Mutating an antibody Fv against a thioredoxin family protein

The target was a thioredoxin family protein from an unclassified Anabaena, possibly a single domain of it: MQAHQAKYPQIVNAEELQELISRSDLLLLVVFFSPVCGPSHLIESVLADVSVKMQSKVKIVKIDSEAYSNLASHYQVHPLPTLLVFQDGKLIGKIEEEESKKLMSSANLIQRLQPFMKNHSVAD

The starting Fv, with its heavy chain (HC) and light chain (LC) each numbered sequentially, was: VH: EVQLVESGGGLVQPGGSLRLSCAASGFTLSDYIMSWVRQAPGKGLEWVSLITVFELTGYADSVKGRFIISRDNSKNTLYLQMNSLRAEDTAVYYCARTGRLNKFDVWGQGTTVTVSS VL: DIQLTQSPSFLSASVGDRVTITCRASQGSNSVFAWYQQKPGKAPKLLIYGATNLHSGVPSRFSGSGSGTEFKLTISSLQPEDFATYYCQQSKSWRSITFGQGTRLEIK

Backbone model:
Amino acid sequence: MQAHQAKYPQIVNAEELQELISRSDLLLLVVFFSPVCGPSHLIESVLADVSVKMQSKVKIVKIDSEAYSNLASHYQVHPLPTLLVFQDGKLIGKIEEEESKKLMSSANLIQRLQPFMKNHSVAD
Amino acid sequence: EVQLVESGGGLVQPGGSLRLSCAASGFTLSDYIMSWVRQAPGKGLEWVSLITVFELTGYADSVKGRFIISRDNSKNTLYLQMNSLRAEDTAVYYCARTGRLNKFDVWGQGTTVTVSS
Amino acid sequence: DIQLTQSPSFLSASVGDRVTITCRASQGSNSVFAWYQQKPGKAPKLLIYGATNLHSGVPSRFSGSGSGTEFKLTISSLQPEDFATYYCQQSKSWRSITFGQGTRLEIK
Repeated sequence: MQAHQAKYPQIVNAEELQELISRSDLLLLVVFFSPVCGPSHLIESVLADVSVKMQSKVKIVKIDSEAYSNLASHYQVHPLPTLLVFQDGKLIGKIEEEESKKLMSSANLIQRLQPFMKNHSVAD
Repeated sequence: EVQLVESGGGLVQPGGSLRLSCAASGFTLSDYIMSWVRQAPGKGLEWVSLITVFELTGYADSVKGRFIISRDNSKNTLYLQMNSLRAEDTAVYYCARTGRLNKFDVWGQGTTVTVSS
Repeated sequence: DIQLTQSPSFLSASVGDRVTITCRASQGSNSVFAWYQQKPGKAPKLLIYGATNLHSGVPSRFSGSGSGTEFKLTISSLQPEDFATYYCQQSKSWRSITFGQGTRLEIK
């Protein structure tokens, strides 16, 4: 049996994130989190599951909101976790935890992502 | 209409300083990687510097330590502070917007810097 | 540090000719490529990005091809307005950007 590590989304620095935004062919989800904020950890198993289920369509990475507070402020990230959605080098959406139950399951997150996949080709 | 307009070029002595400006209209400058690209008389294009959305900066080796890229988001304006200027810095300086796959999809008309005694 | 060499450096051709300009990188990598046209006294204009994608508004007689260390710009039927200098550009990463030395195309 080949041991494949089930990976939670990797934490990236700003340089790695910039490269991903510039080059990714997939829908890129950037998850702002805080290592000191309990609610931002609740989504980790959901992100890992979605990352596996949608690995050919979506790439998920995490960035520390405390370490990159200027970046969080630039994107008006207030609640944690917040997911920024990038495609073709552009921010195309934001998923905020207004209703934490919607982000607590893989099915809910996958459903929230569908508009960005269907409507992507309509954007200029 | 998406547009970039450079200004601030001129004649300066070696060792002097200039600040170039690039005003953006039709888009929010801080949402893009922005670059400076120069072209010496009769020569090719040379990438000079960039600033990312995340305020990371990069510089060509020929200008490191002498040039400083910055932006003022409230004015939608990109800057290049050029210090310790040398004759080989003589060029037309373009600002350019960087799109996906690092293409330069929007260019200004350029501003001319001449470094001469 | 990736160096780009364009060939030829200078080309003279007739209206209607098929013209190919080659850009060679000093090493292969995850670089992406673009091509630009520059007319005298004007800023460069993007023609091709991602090696093969035609930029919006660029005539279909322009095409890009190649992979690895060798990339080509082709003009299938040269027009009088195609008199210009052409530059290739690579980006190994967001921070690593270089241009070729240029190819000057004159129309006979």

All structures were predicted, and every binding outcome was computed from them rather than measured.

The first variant changed T to A at HC position 52 and K to R at HC position 103. The threonine, in CDR-H2, lay against target Q18, while the CDR-H3 lysine had no lasting contact. The variant was predicted to enhance affinity and became the reference. The alanine still met Q18, and HC R103 formed a salt bridge with target D88. Arginine's broad guanidinium group may have reached that carboxylate more readily, though neither mutation was tested alone.

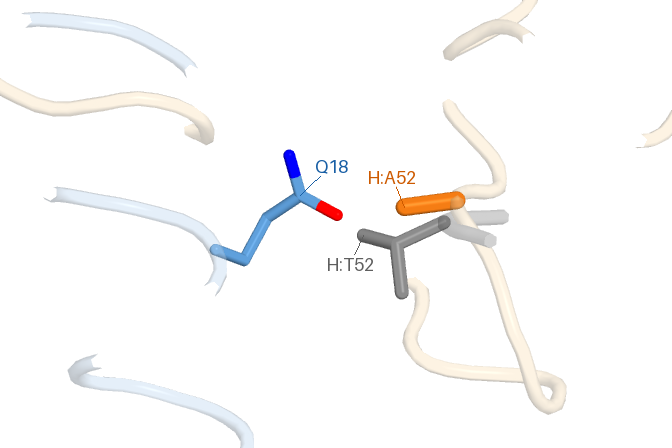
HC T to A at position 52 beside target Q18, with the old side chain gray, the new one orange and target residues blue. These views use one predicted model apiece and draw its polar contacts as dashes; the discussion ignores those that don't recur across predictions.

Next came I to F at HC position 33 and T to I at HC position 98. The CDR-H1 isoleucine touched target Q18, and the threonine made no regular contact. Binding dropped, per the model, and the reference stood. The ring reached target I21 as well as Q18, while HC I98 stayed off the target. The contacts did not explain the loss.

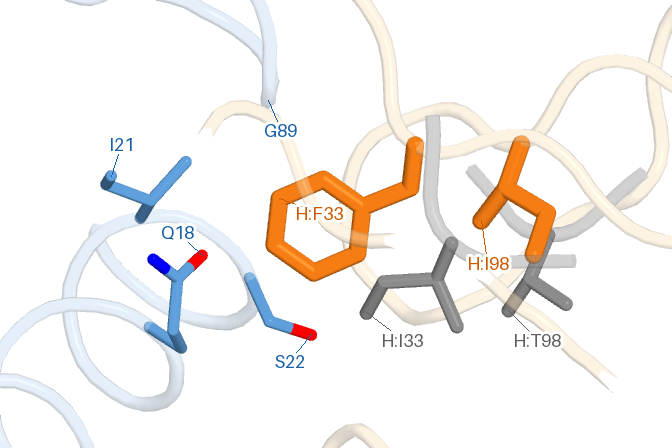
HC I to F at position 33 and T to I at position 98, with target Q18, I21, S22 and G89.

Another variant paired R to L at HC position 100 with S to A at LC position 91. The arginine formed salt bridges with target D25 and D88 and hydrogen bonds to the backbone of R23 and S24. The serine bonded to R23 through its backbone. These mutations were expected to weaken binding and were discarded. Alanine kept the backbone bond, but leucine offered only nonpolar contact, and HC R103 also lost its bridge. These acidic loops probably needed a positive partner.

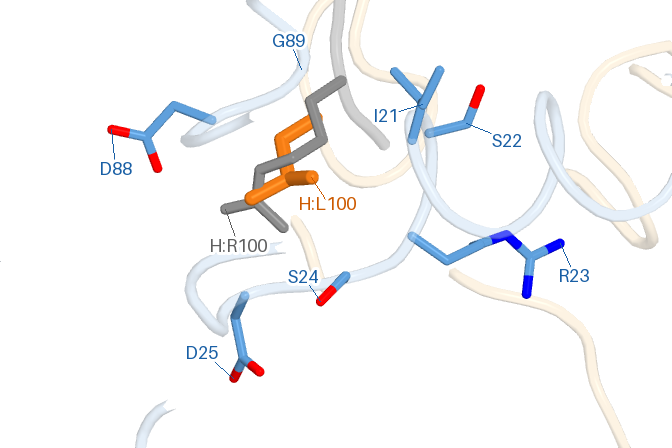
HC R to L at position 100, with target R23, S24, D25 and D88.

Then F became V at HC position 54, and W became E at LC position 94. The phenylalanine rested on target L71 and Y75, and the CDR-L3 tryptophan lay along the helix bearing E15, Q18 and E19. The modelled variant engaged the target far less strongly than the reference and was dropped. It could not be placed reliably. Removing both aromatic rings presumably cost buried surface, and the glutamate may have been repelled by target E15 and E19.

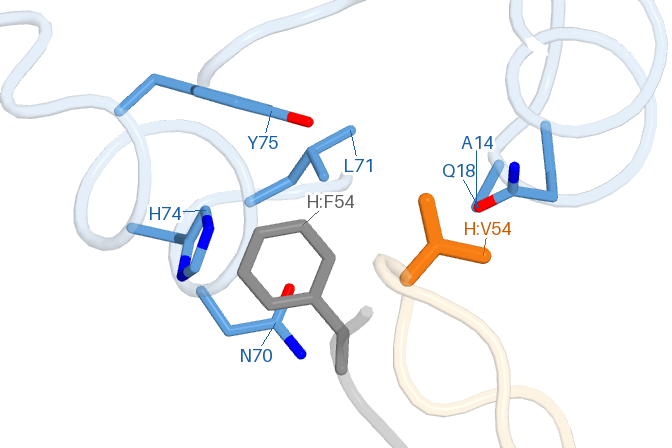
HC F to V at position 54, overlaid on the reference pose, with target Q18, L71, H74 and Y75.

The following variant combined L to I at HC position 29 with I to F at HC position 33. The leucine had no stable target contact, and the isoleucine touched target Q18. The prediction classed it as affinity-enhancing, making it the reference. HC F33 spread across Q18, I21 and S22. Nearby, HC Y32 met target K90, and HC D31 paired backbone to backbone with the strand residue L91. Since the same phenylalanine had lost alongside HC I98, its partner evidently mattered, and HC I29 may have helped seat CDR-H1.

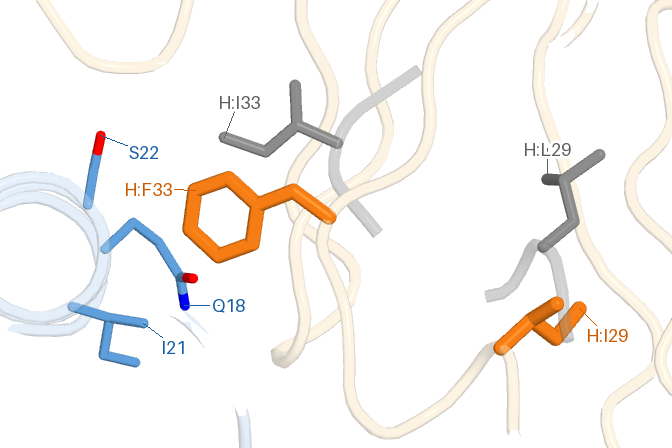
HC I to F at position 33 and L to I at position 29, with target Q18, I21 and S22.

Two reversions followed, F to I at HC position 33 and A to T at HC position 52. Both outgoing residues touched target Q18, and the ring also covered I21 and S22. Predicted binding fell sharply, so neither was kept. The threonine hydrogen-bonded to Q18, but the isoleucine only grazed Q18 and S22. The backbone bonds from HC D31 to target L91 and from HC V53 to target Y75 disappeared, suggesting that both loops had shifted.

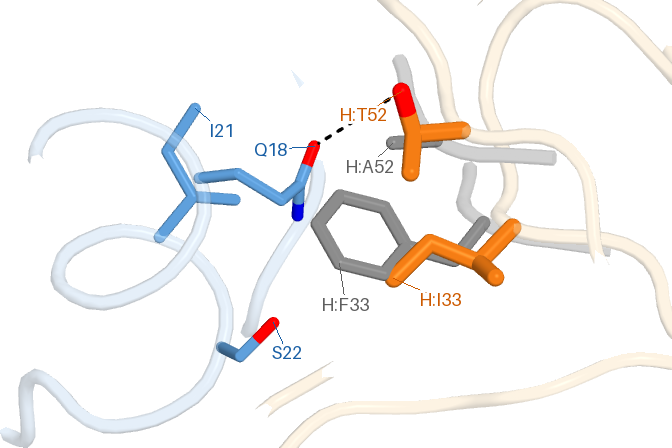
HC F to I at position 33 and A to T at position 52, with target Q18, I21 and S22.

The next pair was F to Y at HC position 54 and R to K at LC position 95. In this reference, the phenylalanine occupied a largely hydrophobic pocket formed by target L17, Q18, F32, L71, Y75, L84 and F86. The arginine made a salt bridge with target E15. Binding was expected to be weaker, and the reference stayed. Lysine preserved the bridge, but tyrosine lay instead against target N70, L71 and H74, and the backbone bonds to L91 and Y75 were lost. Burying a hydroxyl in that pocket was probably unfavorable.

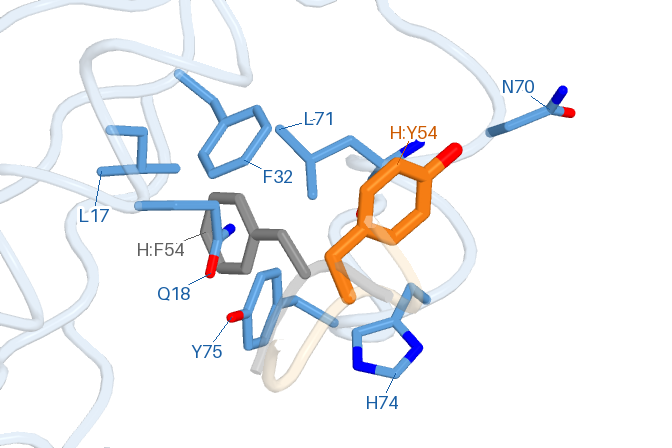
HC F to Y at position 54, with target L17, F32, N70, L71, H74 and Y75.

A further variant carried F to A at HC position 33 and R to P at HC position 103. The ring covered target Q18, I21 and S22, and the arginine paired with D88. In the model, it bound much less strongly than the reference and was set aside. Alanine scarcely reached Q18, proline made no sustained contact, and the pairing with target L91 was gone. The lost packing, the missing charge or a proline-constrained CDR-H3 could each have contributed.

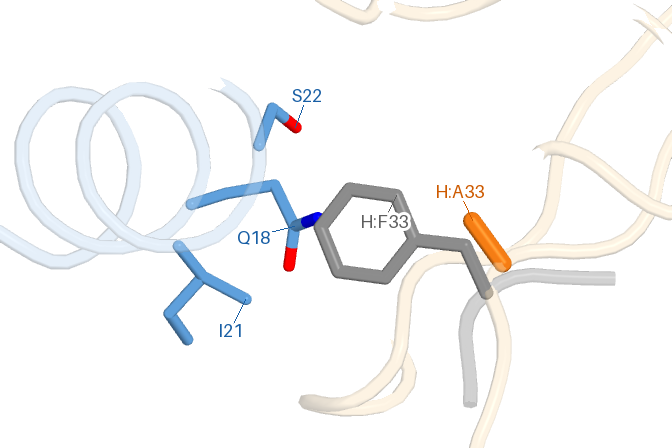
HC F to A at position 33, with target Q18, I21 and S22.

Then came Y to N at HC position 32 and F to V at HC position 33, replacing the rings that met target K90 and target Q18, I21 and S22, respectively. The variant was predicted to roughly preserve affinity, and the reference was unchanged. Asparagine left the target, valine only brushed Q18, and the L91 pairing broke. New contacts from HC V53 to target H74 and from HC R100 to target S22 and S24 may have compensated. A ring at HC position 33 was evidently not essential.

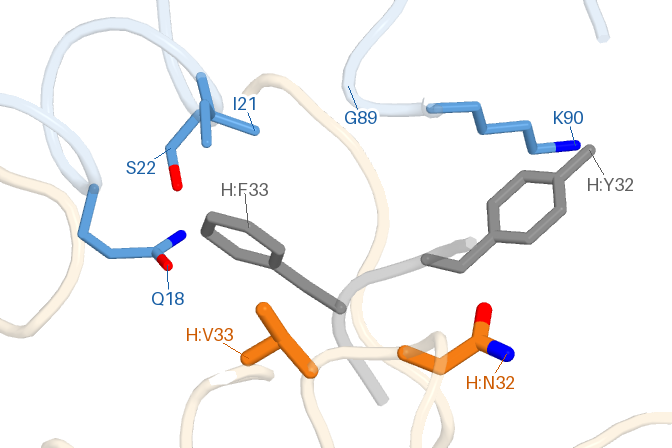
HC F to V at position 33 and Y to N at position 32, with target Q18, I21, S22 and K90.

Another variant changed D to Y at HC position 31 and S to T at LC position 96. The aspartate touched target K90 and L91 and made the backbone bond to L91, whereas the serine had no persistent contact. Binding rose, per the model, and this became the reference. Tyrosine kept the bond and the packing against L91, while threonine remained off the target. An aromatic side chain may have suited the leucine better than a carboxylate did, but the contacts changed too little to establish a cause.

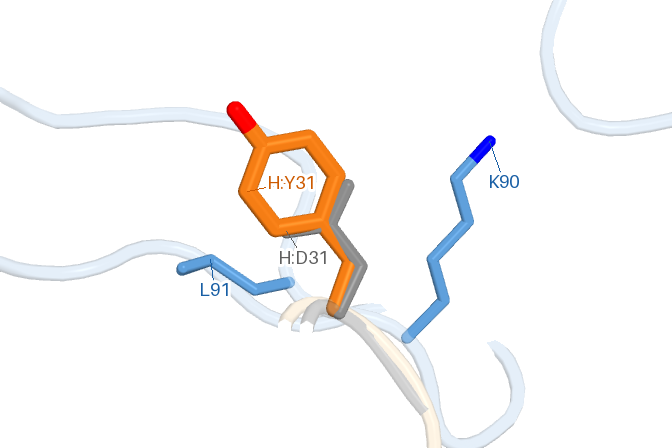
HC D to Y at position 31, with target K90 and L91.

In the light chain, V became F at position 32 and N became T at position 53. The CDR-L1 valine lay against target R23, and the CDR-L2 asparagine had no regular contact. The pair was predicted to loosen binding and was not retained. Phenylalanine still touched R23 and threonine added no contact, but HC L101 and LC S91 both lost their hold on that arginine. The larger ring probably crowded the site.

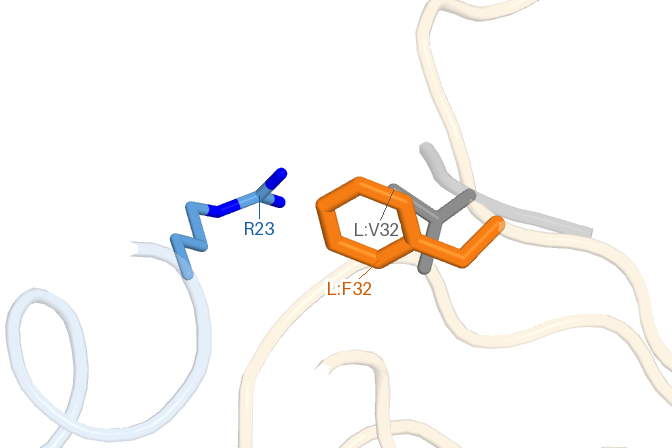
LC V to F at position 32, with target R23.

The next variant had F to W at HC position 54 and L to F at HC position 101. The phenylalanine filled the hydrophobic pocket, while the leucine touched target R23 and shared a backbone bond with S22. Its computed binding was far weaker than that of the reference, which stayed. No dependable binding geometry emerged. Either larger side chain could have strained a close fit.

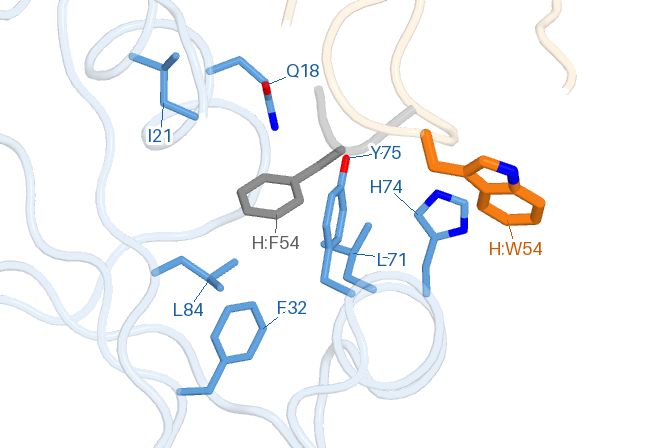
HC F to W at position 54, overlaid on the reference pose, with target I21, F32, L71, Y75 and L84.

Then Y was changed to K at HC position 31, and A to L at HC position 52. The tyrosine sat against target L91 and the alanine against Q18. The variant was predicted to lower affinity greatly and was discarded. Its placement was too uncertain to read contacts. Leucine may have been too bulky beside Q18, and lysine would have brought a like charge near target K90.

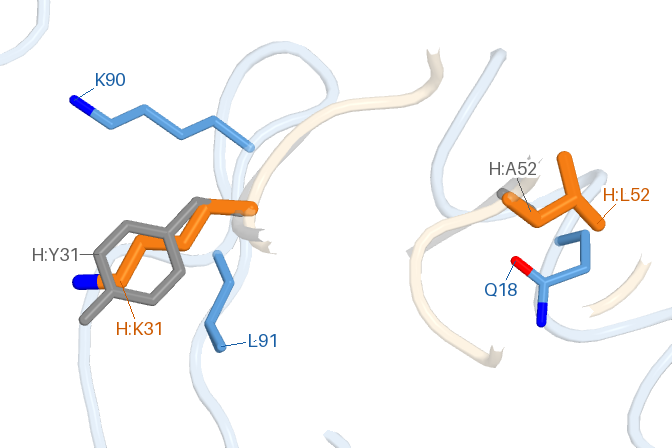
HC Y to K at position 31 and A to L at position 52, overlaid on the reference pose, with target Q18, K90 and L91.

Within CDR-H3, L became V at HC position 101 and N became H at HC position 102. The leucine touched target R23, and both residues hydrogen-bonded to S22. Modelled binding dropped steeply, leaving the reference in place. Valine kept the backbone bond but no longer reached R23, and histidine only skimmed S22. HC R100 also lost its bond to R23, and LC V32 its contact there, suggesting that the grip on this helix end had loosened.

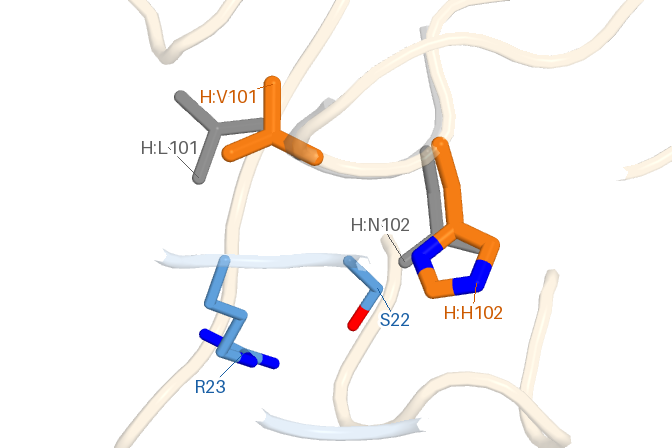
HC L to V at position 101 and N to H at position 102, with target S22 and R23.

Another pair was L to W at HC position 56 and S to G at LC position 91. The leucine rested on target A14 and Q18, and the serine's backbone bonded to R23. These mutations were expected to make binding much weaker and were not kept. The model found no convincing docked position. Tryptophan may have overfilled the space against the helix, or glycine may have made CDR-L3 too flexible.

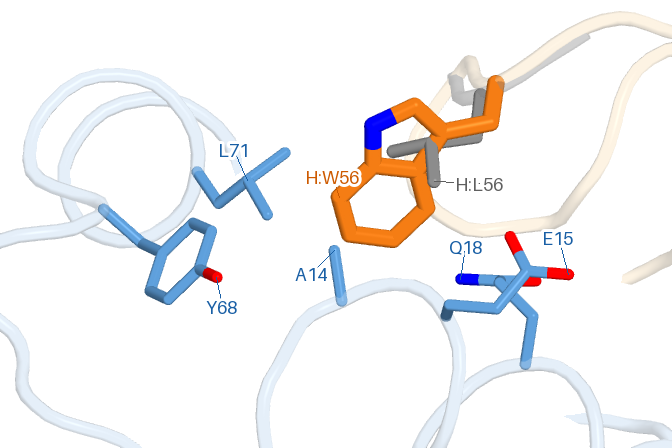
HC L to W at position 56, with target A14, E15, Q18 and L71.

Then F to W at HC position 54 was paired with S to Y at LC position 93. The phenylalanine filled its pocket and bonded through its backbone to target Y75, while the serine only grazed E19 and R23. The variant was predicted to bind less strongly than the reference and was dropped. Tryptophan met the same pocket residues but lost the backbone bond, perhaps because its size displaced the loop, and tyrosine remained peripheral. This milder loss suggested that HC F101 had contributed to the earlier, larger one.

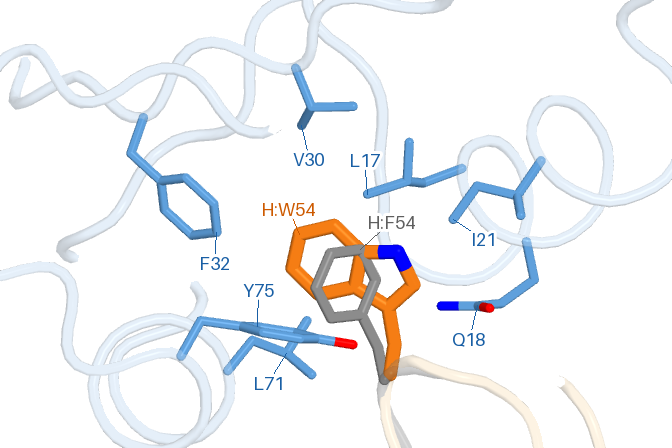
HC F to W at position 54, with target L17, I21, F32, L71 and Y75.

The best design carried HC I29, Y31, F33, A52 and R103 together with LC T96. It had a confidently modelled interface and was predicted to bind far better than the starting Fv: VH: EVQLVESGGGLVQPGGSLRLSCAASGFTISYYFMSWVRQAPGKGLEWVSLIAVFELTGYADSVKGRFIISRDNSKNTLYLQMNSLRAEDTAVYYCARTGRLNRFDVWGQGTTVTVSS VL: DIQLTQSPSFLSASVGDRVTITCRASQGSNSVFAWYQQKPGKAPKLLIYGATNLHSGVPSRFSGSGSGTEFKLTISSLQPEDFATYYCQQSKSWRTITFGQGTRLEIK

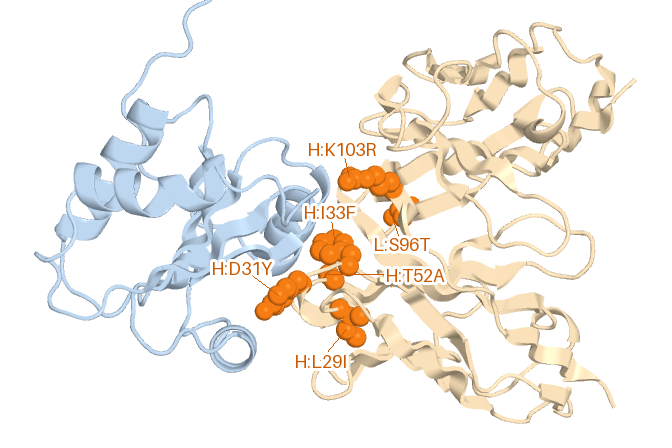
The final complex, with the target pale blue, the binder pale orange and side chains that differ from the start shown as orange spheres.

Overall, the predictions favored phenylalanine at HC position 54 for the target's hydrophobic pocket, and variants with valine, tyrosine or tryptophan there all fared worse. Along the target's Q18 helix, they favored a small residue at HC position 52, leucine at HC position 56 and, depending on its neighbors, phenylalanine at HC position 33. LC W94 and a basic residue at LC position 95 covered the acidic stretch around target E15 and E19. HC Y31 lay against the strand at target L91.

On the target's loops, the predictions favored arginines at HC positions 100 and 103 facing D25 and D88, with HC L101, HC N102 and a compact LC V32 fitted around S22 and R23. They disfavored removing those positive charges, placing an acid near target E15 and E19, and adding bulk at HC positions 52, 56 and 101 or LC position 32. Because mutations always came in pairs, these preferences for individual positions remained inferences.